The target was the BH0206 protein from Bacillaceae: MAQQQPTVNLNDVVKNHASPPPCDSLLKIDIIEAVKGQATAIWQPDASFVNGVGVVMGGFVSSAADVAMAYAVASILNEKQTFGSIHLHTTFHRPVFPGRVTVIANVKKQGRSVSYVEAELFQRDRLVATSVSSVIIKEIN

The starting design was a 71-residue minibinder: SVSEEVVELVAEVARENVGEEEAERLVRAARRMVRALGSEDDIEWLLEFLREARAEGDDESILENVRVFLQ

Computed backbone of the complex, before any changes:
């Protein structure tokens, strides 16, 4: 590997309409806004996301939350900073069905090196899942 | 029961959108769907979800959900 720098600046995706990371397309998630530590995403899981019991697989729910939280964190970083996730914990409150899901992520605590981020996922205006993550902020040399 | 309400809603949507043979398959799929959920709370949530989709005229979303359970 010649470099270990991020290949996509998430702020550019939202602000400058740059191409998102491939995983956003795979997940069918679009970030509508990401500013000041808050991100709003529209996630549109289809039938291919469904598990063996007929609901959207929990791993995809957690992944959608993780994407939105990443954009929320990126919105408070400058061009000399990047981040990495330390943990990701999702609580599933209701089954998620194929169809539109709104994801709202918020940076809740911005420490010097570690930030704490939360996400809430809504389907038909009902809270279907919540997620929390801590991220470590790193300087890009 | 909430299970019967789900199946009846699916039957209504299917009769309006697809042929009789496919509608019968979708009704059987709806029964599998409610059995798979198993919990009355989850079936109530499913019914709420489907009713709201129906009220918005989004029959295709209802059919997409049920088609997951076709054999």
């Amino acid at each position: 590997m010649a470099q270990q720098q991020p290949t996509v600046n998430l702020n550019d995706v939202v602000k400058n309409h740059a191409s998102p990371p491939p995983c956003d397309s795979l997940l069918k998630i679009d970030i509508i806004e990401a500013v000041k530590g808050q991100a709003t995403a529209i996630w549109q899981p289809d039938a291919s996301f469904v598990n063996g019991v007929g609901v959207v697989m929990g791993g995809f729910v957690s992944s959608a939350a993780d994407v939105a939280m990443a954009y929320a964190v990126a919105s408070i970083l400058n061009e000399k900073q990047t981040f990495g996730s330390i943990h990701l914990h999702t609580t599933f409150h209701r089954p998620v069905f194929p169809g539109r899901v709104t994801v709202i992520a918020n940076v809740k605590k911005q420490g010097r090196s570690v930030s704490y981020v939360e996400a809430e996922l809504f389907q038909r205006d009902r809270l279907v899942a919540t997620s929390v993550s801590s991220v470590i902020i790193k300087e890009i040399n | 029961s909430v299970s019967e309400e789900v199946v009846e809603l699916v039957a209504e949507v299917a009769r309006e959108n697809v042929g009789e043979e496919e509608a019968e398959r979708l009704v059987r799929a709806a029964r599998r769907m409610v059995r798979a959920l198993g919990s009355e709370d989850d079936i109530e949530w499913l019914l709420e979800f489907l009713r709201e989709a129906r009220a918005e005229g989004d029959d295709e979303s209802i059919l997409e959900n049920v088609r997951v359970f076709l054999q």

The site consisted mostly of target loops: a nonpolar stretch around Pro95, Phe97 and Pro98, a patch including Val50 and Val53, and a polar region holding Gln123, Arg124 and Arg126. The binder met it with helices 3 and 4 and a little of helix 2. All structures and effects on binding described here were computational predictions, not measurements.

The first candidate combined A53I in helix 3 with D58V in a loop. Binder Ala53 had grazed target Arg124, and Asp58 had no lasting target contact. Computed binding stayed about level, so neither change was kept. Ile53 still only grazed Arg124 and Val58 found no partner, suggesting that the added nonpolar surface went unused.

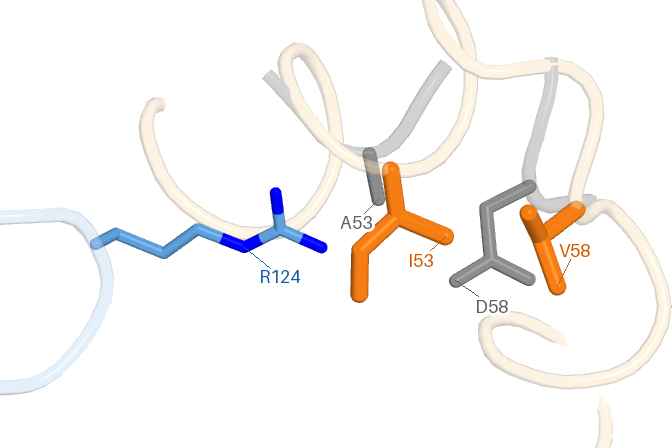
A53I and D58V near target Arg124, with old side chains gray, new ones orange and target residues blue. Here and below, any dashes link polar atoms that lie close in one sampled model; the text follows the consensus of the predictions, so the two can differ.

Next came L50F in helix 3 and S61A in helix 4. Binder Leu50 had made no steady contact with the target, while Ser61 brushed target Pro98. Predicted affinity was essentially unchanged, and the pair was dropped. Neither new side chain engaged the target, which probably explained the indifference.

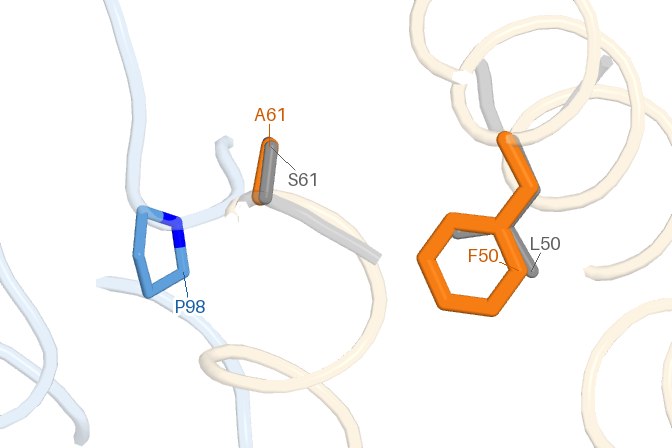
S61A and L50F, shown with target Pro98.

E64Q neutralized a helix 4 glutamate that lightly touched target Asp46, Ala47 and Pro98. The candidate performed much like the working design in silico and was set aside. Gln64 lost those faint contacts, so they and the charge apparently mattered little.

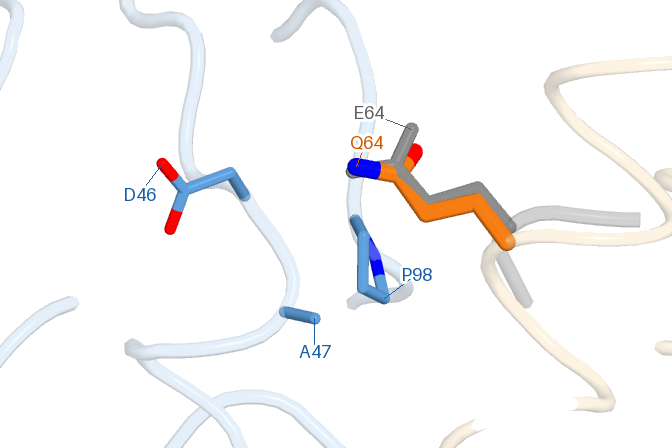
E64Q beside target Asp46, Ala47 and Pro98.

L37F enlarged a helix 2 leucine that rested on target Phe97. Predicted affinity fell, and leucine stayed. Phe37 reached target Val55 as well as Phe97, but binder Asn65 lost its packing against target Pro98. The bulkier ring may have disturbed the fit elsewhere.

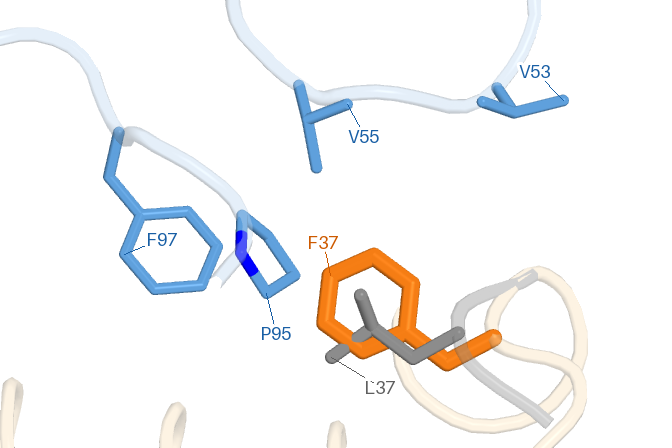
L37F among target Val53, Val55, Pro95 and Phe97.

S61L replaced the small polar binder residue that skimmed target Pro98. Computed binding went up, and this became the working design. Leu61 lay lightly against target Pro98, Gly99 and Arg124. It may have covered the edge of the site better, although such glancing contacts explained the gain only in part.

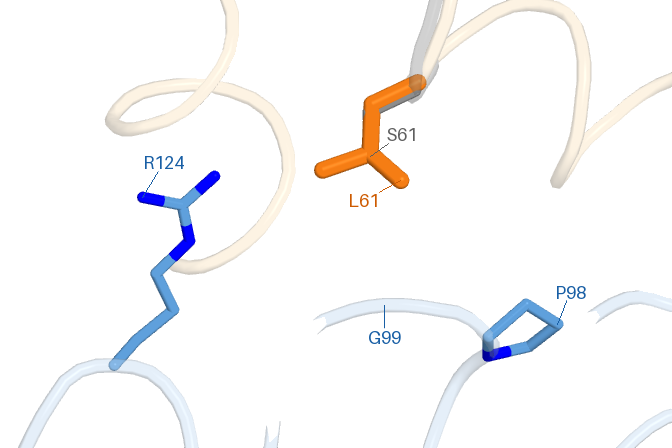
S61L with target Pro98, Gly99 and Arg124.

E52D shortened a helix 3 glutamate that leaned on target Arg124. Predicted affinity held steady, and the change was not adopted. Asp52 leaned on the same arginine, so the extra length seemed dispensable.

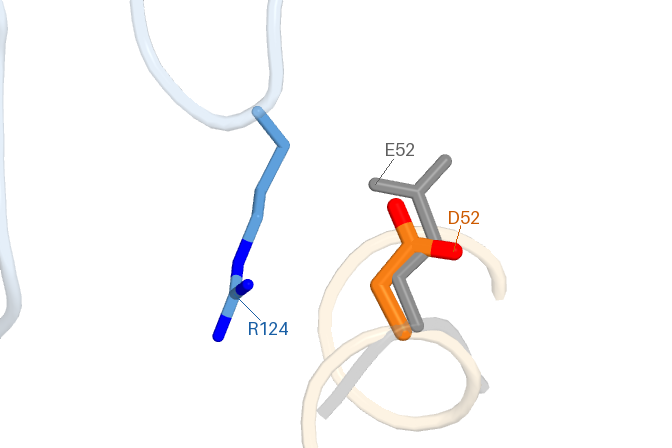
E52D next to target Arg124.

The following candidate paired L37R with D42S. Binder Leu37 had packed against target Phe97, and Asp42 in helix 3 against target Pro95. Computed binding dropped sharply, and both changes were rejected. No reliable bound arrangement emerged. Placing a charge against a nonpolar patch was a plausible cause, but the loss of Asp42 could also have contributed.

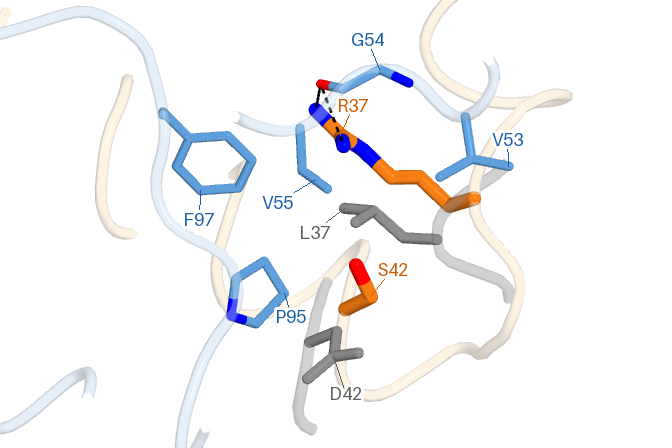
L37R and D42S with target Val53, Gly54, Val55, Pro95 and Phe97.

L46F and E56Q both altered helix 3, where Leu46 touched target Phe97 and Glu56 formed a salt bridge with target Arg124. This candidate underperformed by a wide margin in silico and was discarded. Phe46 still met Phe97, while Gln56 offered Arg124 a hydrogen bond in place of the charge pair. Crowding, weaker electrostatic attraction or both could have been responsible.

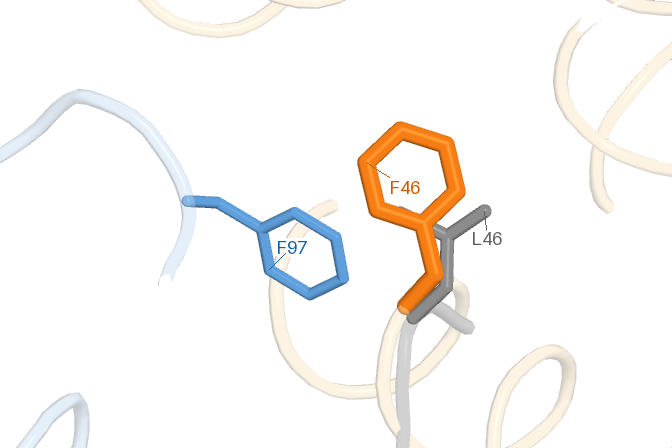
L46F beside target Phe97.

F49D exchanged a helix 3 ring that lay against target Phe97, Gln123 and Arg124 for a small acid. Predicted affinity fell steeply, so Phe49 remained. The variant could not be placed on the target with confidence. Even with an arginine nearby, a carboxylate was probably a poor substitute for broad aromatic packing.

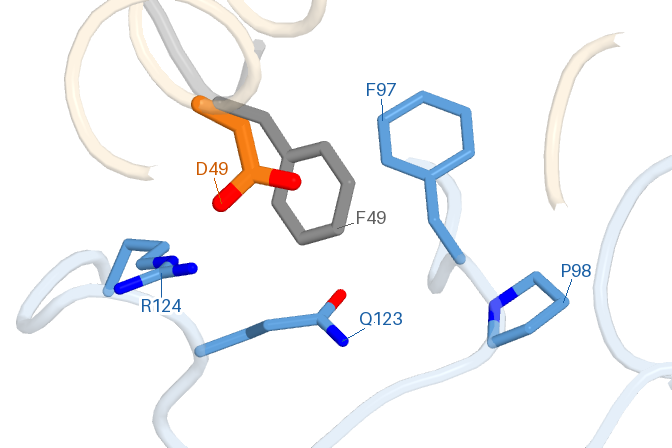
F49D, laid onto the earlier design's pose, with target Phe97, Pro98, Gln123 and Arg124.

L37A and E52R were then tried together, replacing a binder leucine that contacted target Phe97 and a glutamate that contacted target Arg124. Computed binding went down heavily, and the pair was abandoned. Ala37 no longer reached the target. Arg52 packed against Arg124, hydrogen-bonded to its backbone and formed a salt bridge with target Asp125. These polar links may have failed to repay the lost nonpolar contact, though neither change was tested alone.

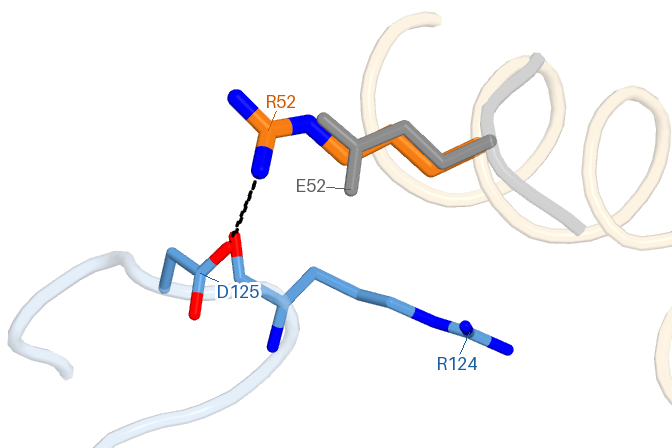
E52R with target Arg124 and Asp125.

L46I swapped the helix 3 leucine on target Phe97 for its isomer. Predicted affinity barely moved, and leucine was retained. Ile46 kept the contact, and binder Val68 picked up target Gly54. A nonpolar side chain of the same size seemed to serve equally well.

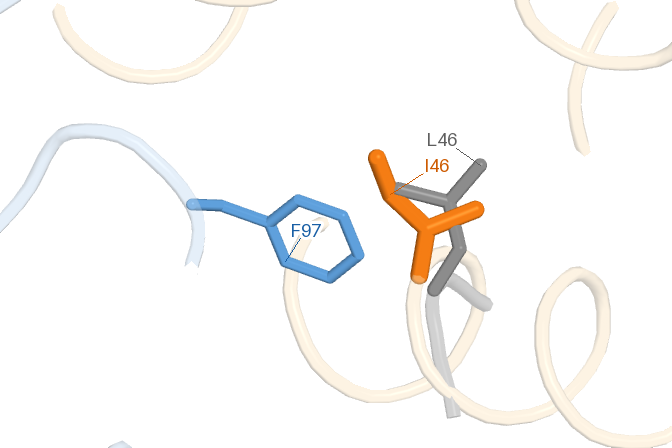
L46I against target Phe97.

L61E and F69D put acids into helix 4. Binder Leu61 had brushed target Pro98, Gly99 and Arg124, and Phe69 had sat against target Gly54. The combination was expected to reduce affinity and was not kept. Glu61 made a salt bridge with Arg124, whereas Asp69 only grazed target Gly52 and Val53. Lost nonpolar packing at either position may have outweighed the new charge pair.

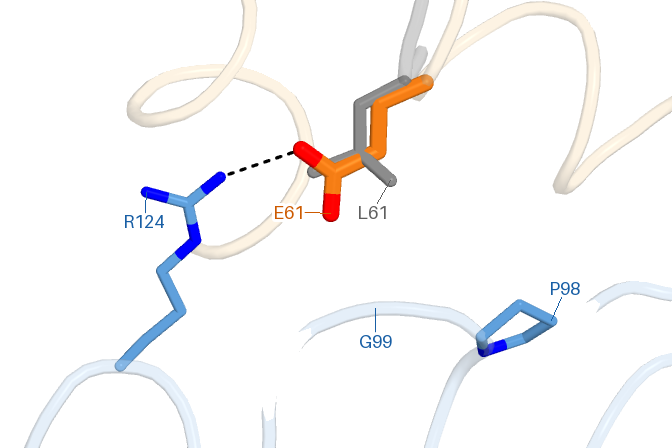
L61E near target Pro98, Gly99 and Arg124.

Another candidate joined E52G with Q71E. Binder Glu52 had rested on target Arg124, while Gln71, at the chain's end, had no stable target contact. It outperformed the working design in silico and took its place, with Leu61 retained. Gly52 scarcely reached Arg124, Glu71 remained unengaged, and binder Val68 lost its contact with target Ala47. The contacts did not explain the gain, and neither change could be credited alone.

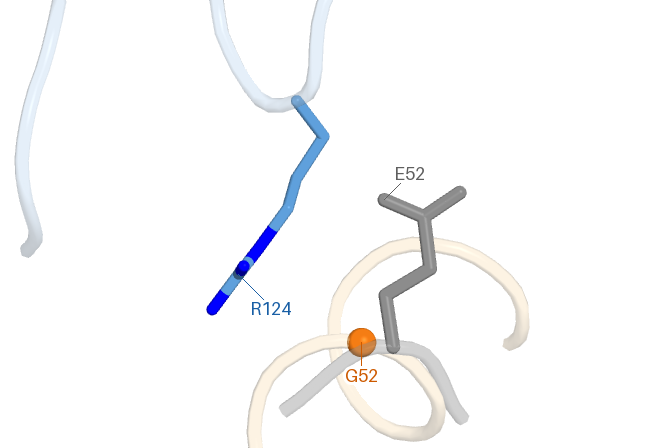
E52G beside target Arg124.

W45Y and F49E replaced the aromatic pair in helix 3. Binder Trp45 had spanned target Arg94, Pro95, Phe97, Gln123, Arg124, Arg126 and Val128 and hydrogen-bonded to the Pro95 backbone, while Phe49 adjoined Phe97, Gln123 and Arg124. Predicted affinity plunged, and both originals stayed. No trustworthy pose was found. Given the result for F49D, an acid at position 49 might have sufficed, leaving the effect of Tyr45 unknown.

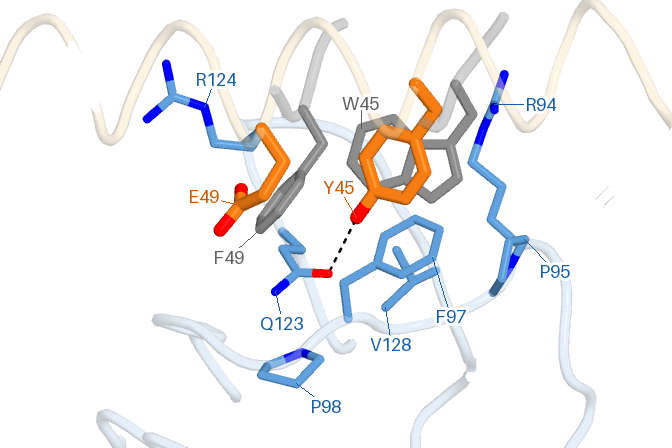
W45Y and F49E with target Arg94, Pro95, Phe97, Pro98, Gln123, Arg124 and Val128.

L70E added charge to the binder's tail, where Leu70 had no persistent target contact. Computed binding was much the same, and the change was left out. Glu70 also stayed clear of the target, which likely accounted for the tolerance.

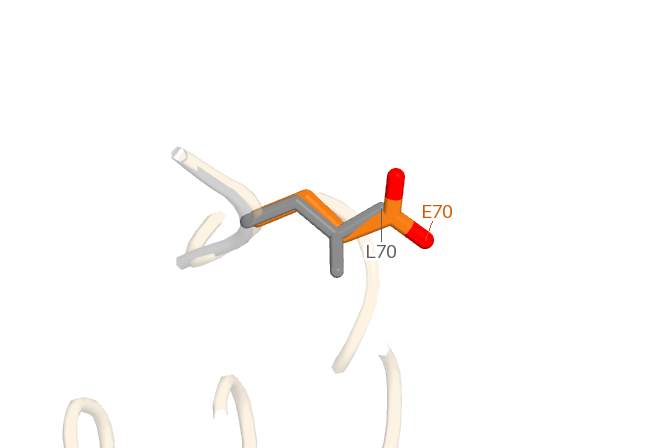
L70E, with no target residue close enough to be drawn.

L61M substituted a longer, more flexible side chain for the binder leucine that now skimmed target Pro98 and Gly99. Predicted affinity fell, so Leu61 stayed. Met61 packed more firmly against Gly99, so the contacts gave no clear reason for the loss. Leucine's branched shape may have suited this spot better.

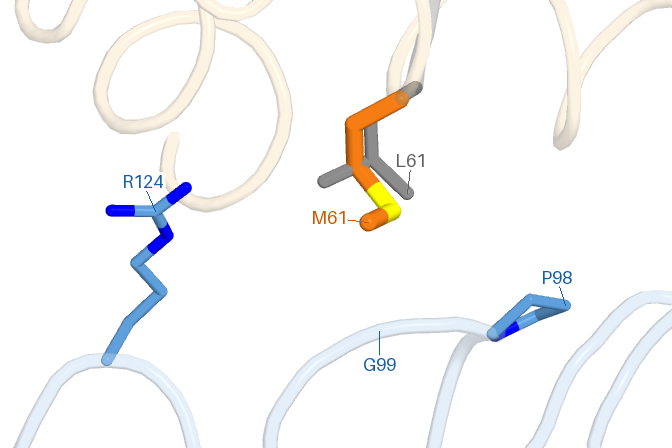
L61M with target Pro98, Gly99 and Arg124.

The best design carried S61L, E52G and Q71E. It far outperformed the starting design in silico, and its interface was predicted with confidence: SVSEEVVELVAEVARENVGEEEAERLVRAARRMVRALGSEDDIEWLLEFLRGARAEGDDELILENVRVFLE

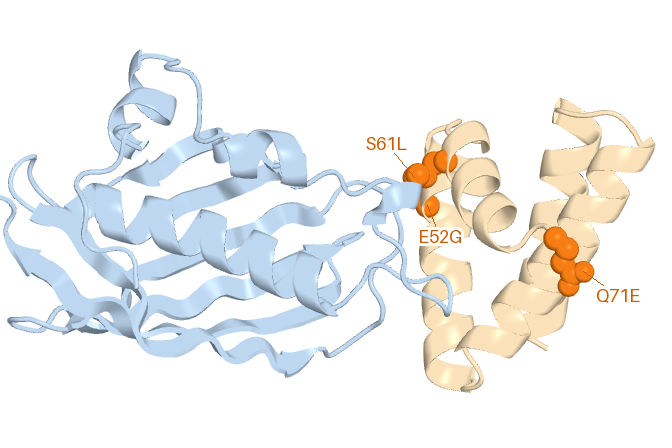
The final complex, with the target pale blue, the binder pale orange and side chains that differ from the start as orange spheres.

Overall, the predictions favored a nonpolar cluster around target Phe97: leucine at binder position 37, leucine or isoleucine at 46, and phenylalanine at 49. Trp45 lay broadly across the site, although it was never changed alone. Around this core, binder Glu48 and Glu56 paired with target Arg126 and Arg124, Asn65 hydrogen-bonded to the target's Pro98 backbone, and Val68 and Phe69 covered target Val50, Val53 and Gly54. These roles rested mainly on modelled contacts.

At the rim, the predictions preferred leucine at binder position 61 to serine or methionine, and favored Gly52 together with Glu71. They argued against an acid at 49, a bulky ring at 37, and combinations that traded nonpolar packing for charge, even when a new salt bridge formed.